Our target was a phosphotransacetylase from Actinomycetes: MRGAPVCPRCFGPLNEPNIWSSAWRCDAHGDVLPLQPPWRPSNGALEALTSNARVPVWLPWPLPANWLVSGFAAAGDERTRFRASVVALTGPSVLHGPADMLIIAEEPGVGLGANFAGLPGPDPGDGFATGPPHATIELRGHTVALWCAGAAVPGDRAAYVGEALGNWVWTVTWPAEVGCLIELEDLTLRDLRDDDQALDLPFGAFSPRLQWNRA

We started from this nanobody, numbered sequentially along its chain: QVQLVESGGGLVQAGGSLRLSCAASESLSRFSIMGWFRQAPGPEREFVATIRIFDGVTYYRNSVKGRFTISRDNAKNTVYLQMNNMKPEDTAVYYCAAKTAAPSRTSKRKLYWGQGTQVTVSS

Every structure and binding outcome here was predicted by computer, and none was measured.

The first mutant had isoleucine in place of Arg109, in the nanobody's CDR3. That arginine lay against the target's Ala135 and Thr136, hydrogen-bonded to the backbone of its Glu183 and formed a salt bridge with its Asp186. Predicted binding was reduced relative to the starting design, our baseline. No reliable complex emerged, plausibly because isoleucine could supply neither polar interaction.

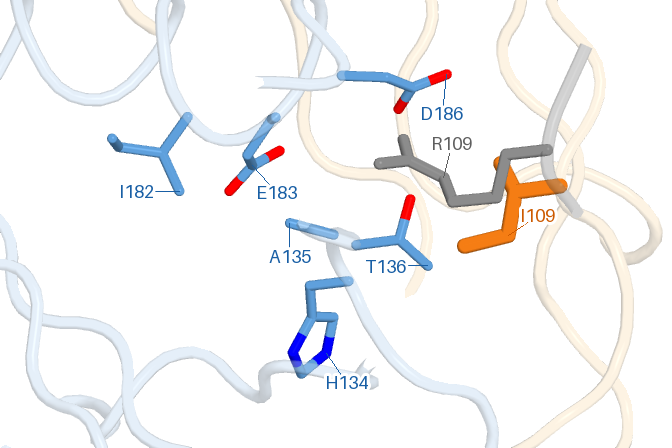
Isoleucine (orange) in place of Arg109 (gray), with target residues in blue, including Ala135, Thr136, Glu183 and Asp186. The close-ups each come from a single predicted structure, whose polar contacts are dashed; the text goes by what most predictions agree on, which may be fewer bonds.

Next came valine in place of Ile33, a CDR1 residue that rested on the target's Glu183 and Leu184. This mutant was expected to be a weaker binder, and its position on the target was uncertain. Valine is only one carbon smaller, so the packing probably depended on a close fit.

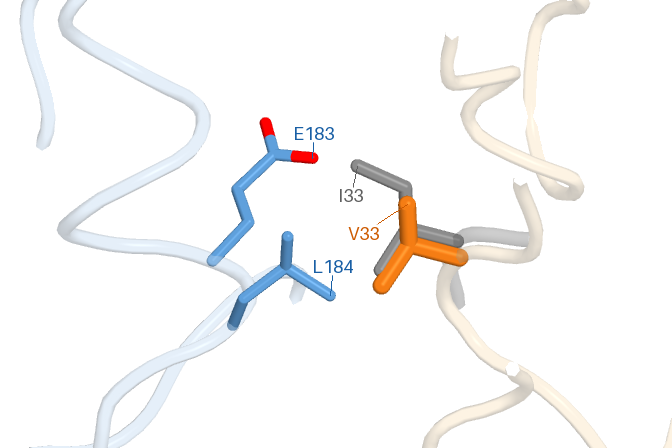
Valine in place of Ile33, beside target Glu183 and Leu184.

Back in CDR3, we had histidine in place of Leu111, which only grazed the target's Leu184. The mutation reduced predicted binding and left no trustworthy pose. So faint a contact explained little, though leucine may have helped support its own loop.

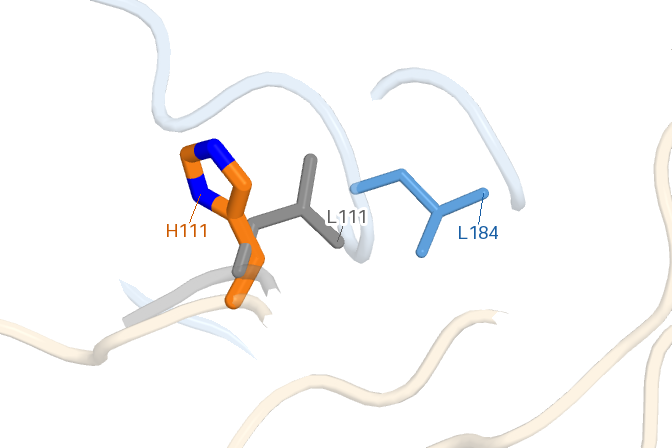
Histidine in place of Leu111, beside target Leu184.

Then came lysine in place of Pro103, a CDR3 residue with no consistent target contact. Predicted binding was improved, and this became the baseline. The lysine found no steady partner either. Elsewhere, the nanobody's Asn62 gained a hydrogen bond to target His96, while its Arg52 and Arg105 stopped packing against target Cys148 and Ala145, respectively. The contacts offered no clear cause; perhaps removing proline let the loop settle differently, or positive charge suited this acidic site.

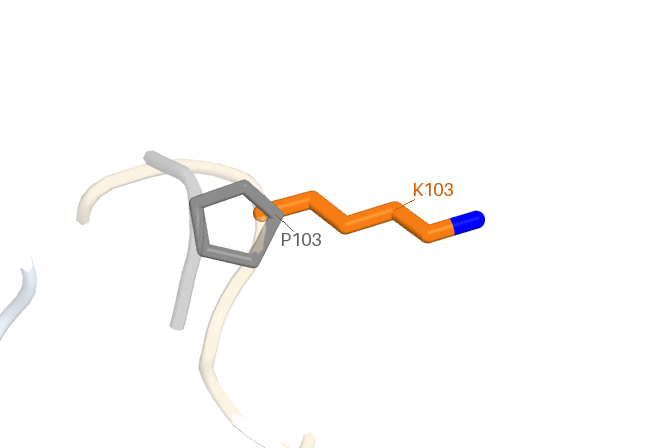
Lysine in place of Pro103, with no target residue near enough to draw.

What about asparagine in place of Lys99? This CDR3 lysine pressed against the target's Leu184, hydrogen-bonded to that residue's backbone and paired with target Asp186. The mutant was expected to be a much weaker binder, and it could not be placed with confidence. Short, neutral asparagine likely lacked both the reach and the charge for the job.

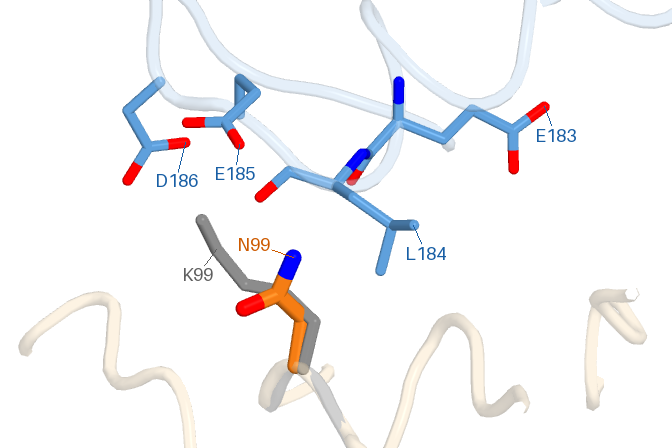
Asparagine in place of Lys99, overlaid on the baseline pose near target Leu184 and Asp186.

The next mutant combined proline in place of Arg52, in CDR2, with valine in place of Ser107, in CDR3. The arginine leaned on target His134 and formed a salt bridge with target Glu183; the serine brushed the target's Thr136 and Thr143. Predicted binding was essentially unchanged, so the baseline stayed.

Neither new residue kept a steady contact, and the interface rearranged. The nanobody's Asp55 gained a backbone hydrogen bond with target His134, and its Tyr59 added packing against target Ala158 and Gly179. Meanwhile, its Ile33 came off target Leu184, its Arg105 left target Trp147, and its Lys108 lost a salt bridge to target Glu138. Gains may have offset losses, but the two mutations' effects could not be separated.

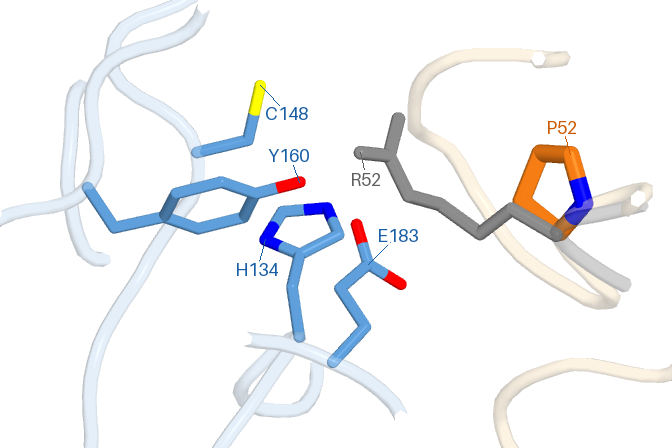
Proline in place of Arg52, with target His134, Cys148, Tyr160 and Glu183.

We then had tyrosine in place of Leu111, the CDR3 residue that skimmed target Leu184. Predicted binding was sharply reduced, with no dependable complex to inspect. Together with the histidine result, this suggested that the position accommodated polar aromatic rings less well than leucine.

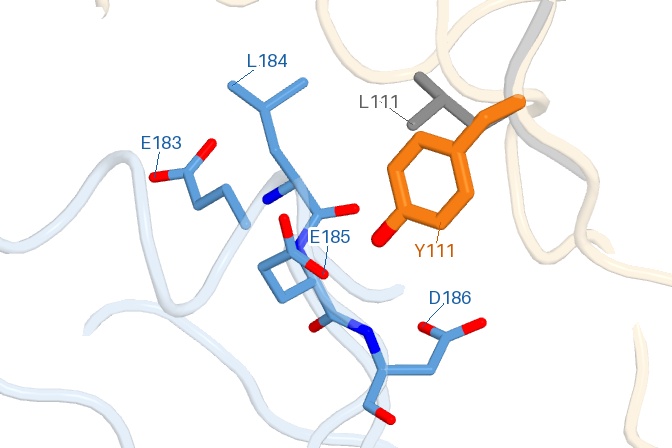
Tyrosine in place of Leu111, overlaid on the baseline pose beside target Glu183 through Asp186.

Another mutant put glutamate in place of Arg52, the CDR2 partner of target His134 and Glu183. It was expected to be a far weaker binder, and no convincing pose was found. The proline-containing mutant had tolerated losing the salt bridge, so the likelier trouble was repulsion between the new glutamate and the target's Glu183.

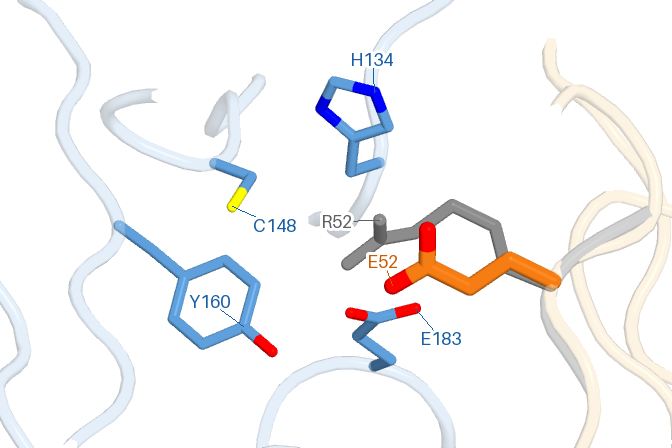
Glutamate in place of Arg52, overlaid on the baseline pose near target His134 and Glu183.

Further along CDR2 came asparagine in place of Tyr59, which lay against Ala176 and Glu177 on a target helix. Here predicted binding was reduced, and the docking became uncertain. A small amide probably could not cover the helix as the broad ring had.

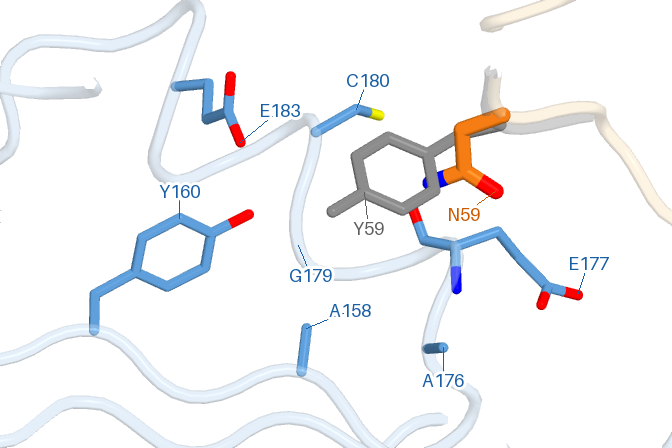
Asparagine in place of Tyr59, with target residues including Ala176 and Glu177.

Two mutations then arrived together: threonine in place of Ser32, in CDR1, and glutamate in place of Asp55, in CDR2. Neither old residue touched the target consistently. Predicted binding was greatly improved, and both mutations joined Lys103 in the baseline.

The new Thr32 lightly touched target Pro133 and His134, and the new Glu55 hydrogen-bonded to that same histidine. Glutamate's extra carbon may have supplied the reach, although neither mutation was tested alone. The nanobody's Arg109 also lost its salt bridge to target Asp186, so that pairing appeared dispensable.

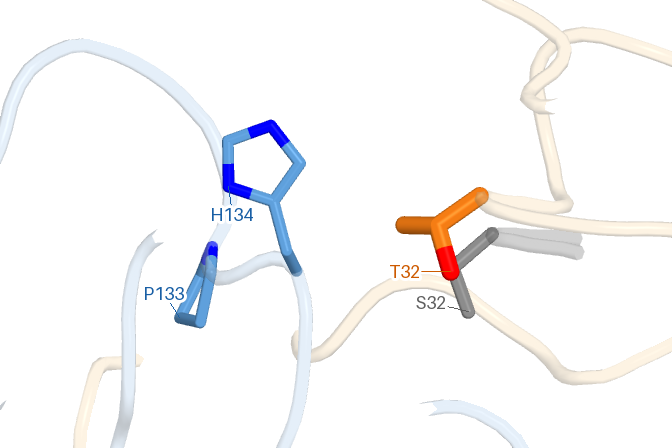
Threonine in place of Ser32, beside target Pro133 and His134.

Next was valine in place of Ala101, a CDR3 residue that just reached the target's Pro132. This mutant was expected to be a stronger binder and became the baseline. Valine now packed against that proline, and the nanobody's Arg109 gained a hydrogen bond to target Thr136. The larger nonpolar side chain likely filled space that alanine had left open.

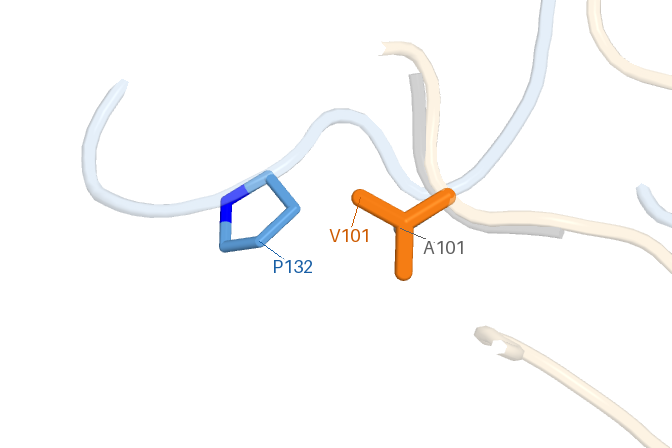
Valine in place of Ala101, beside target Pro132.

We returned to CDR2 with tyrosine in place of Arg52. In this baseline, the arginine lay against target Cys148 and Glu183, keeping its salt bridge to the latter. Predicted binding was greatly reduced, and the mutant had no well-defined position. Beyond removing the charge, the bulky ring may have crowded a space that could accept flexible arginine or compact proline.

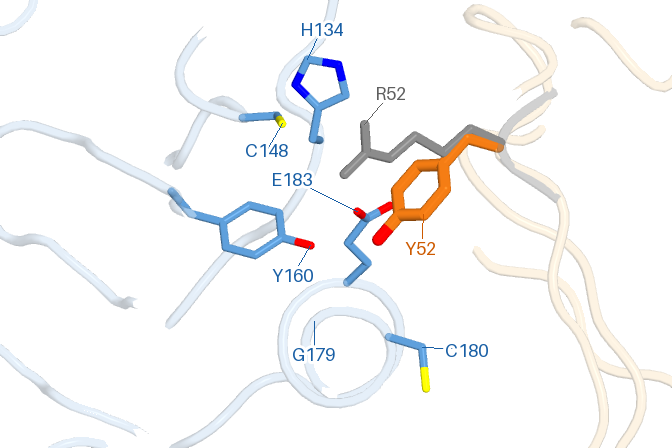
Tyrosine in place of Arg52, overlaid on the baseline pose near target Cys148 and Glu183.

How about histidine in place of Ser107, the CDR3 residue in glancing contact with target Thr136 and Thr143? The expectation was a weaker binder. Histidine retained only the light touch on Thr143, and the nanobody's Ala102 lost its packing against target Pro133. The larger side chain may have nudged the loop out of position.

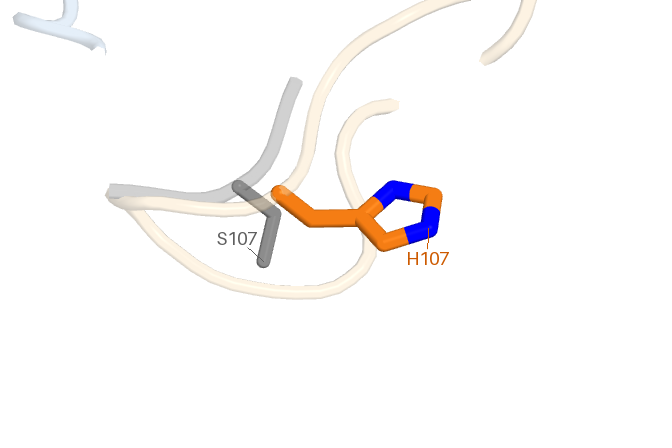
Histidine in place of Ser107, with no target residue close enough to show.

Then we had glutamate in place of Arg109. This CDR3 arginine now rested on target Ala135 and Thr136, with hydrogen bonds to that threonine and to the backbone of target Glu183. Predicted binding was severely reduced, and no credible complex remained. Glutamate could not donate those hydrogen bonds, and nearby acidic target residues probably repelled it.

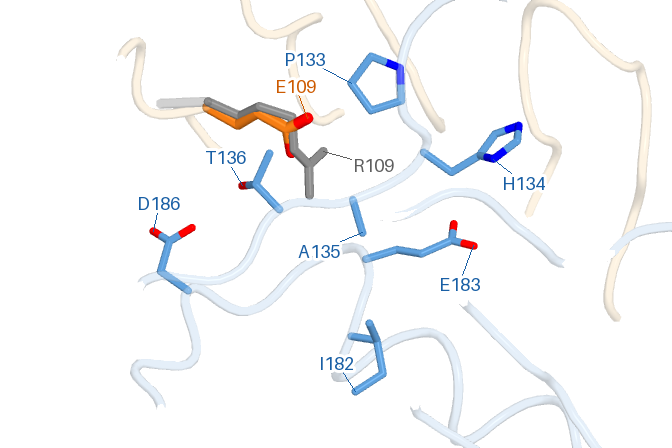
Glutamate in place of Arg109, with target Ala135, Thr136, Glu183 and Asp186.

A double mutant carried leucine in place of Ile33 and histidine in place of Arg109. The CDR1 isoleucine sat against target Glu183 and Leu184, while the CDR3 arginine spanned target Ala135, Thr136 and the Glu183 backbone. This combination was expected to be a much weaker binder, and its contacts could not be read reliably. Altered branching and shorter reach were both plausible causes, but neither mutation could be singled out.

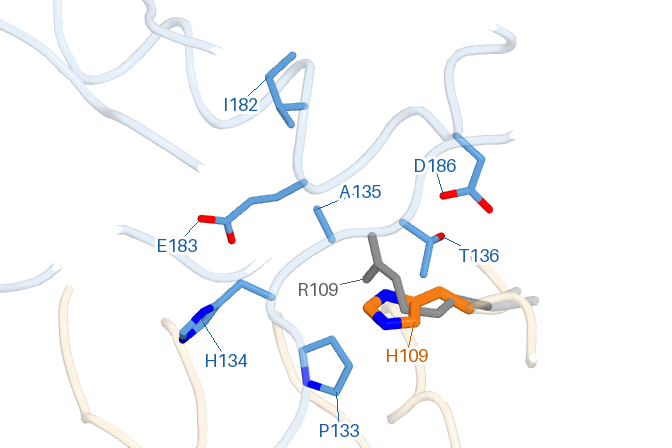
Histidine in place of Arg109, with target residues including Ala135, Thr136 and Glu183.

The best design overall therefore carried threonine in place of Ser32, glutamate in place of Asp55, valine in place of Ala101 and lysine in place of Pro103. Its interface was modelled with confidence, and it was expected to be a far stronger binder than the start.

Its sequence was: QVQLVESGGGLVQAGGSLRLSCAASESLSRFTIMGWFRQAPGPEREFVATIRIFEGVTYYRNSVKGRFTISRDNAKNTVYLQMNNMKPEDTAVYYCAAKTVAKSRTSKRKLYWGQGTQVTVSS

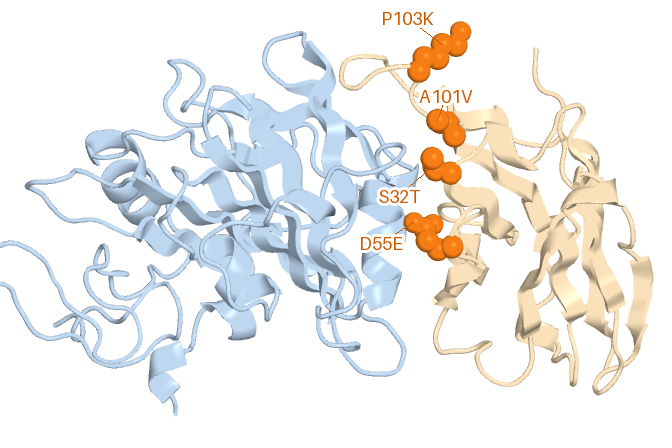
The final complex, with the target pale blue, the nanobody pale orange and the mutated side chains as orange spheres.

So what did this target want from a binder? Around its acidic stretch from Glu183 to Asp186, the predictions favored long, positive hydrogen-bond donors: the nanobody's Lys99 and Arg109, along with Arg52, which was replaced without cost only in a double mutant. They also favored well-fitted nonpolar and aromatic side chains on the target's helices, with the nanobody's Ile33 against Glu183 and Leu184, and its Tyr59 against Ala176 and Glu177. Framework Phe37 and Phe47 packed there too, but were never varied.

At the edges, the predictions favored modest extensions of the nanobody: Val101 against target Pro132, and Thr32 with Glu55 near target His134. They also preferred lysine at nanobody position 103, despite its lack of steady contact. What they disfavored in the nanobody was negative charge at 52 or 109, shorter side chains at 33, 59, 99 or 109, and aromatic rings at 52, 107 or 111.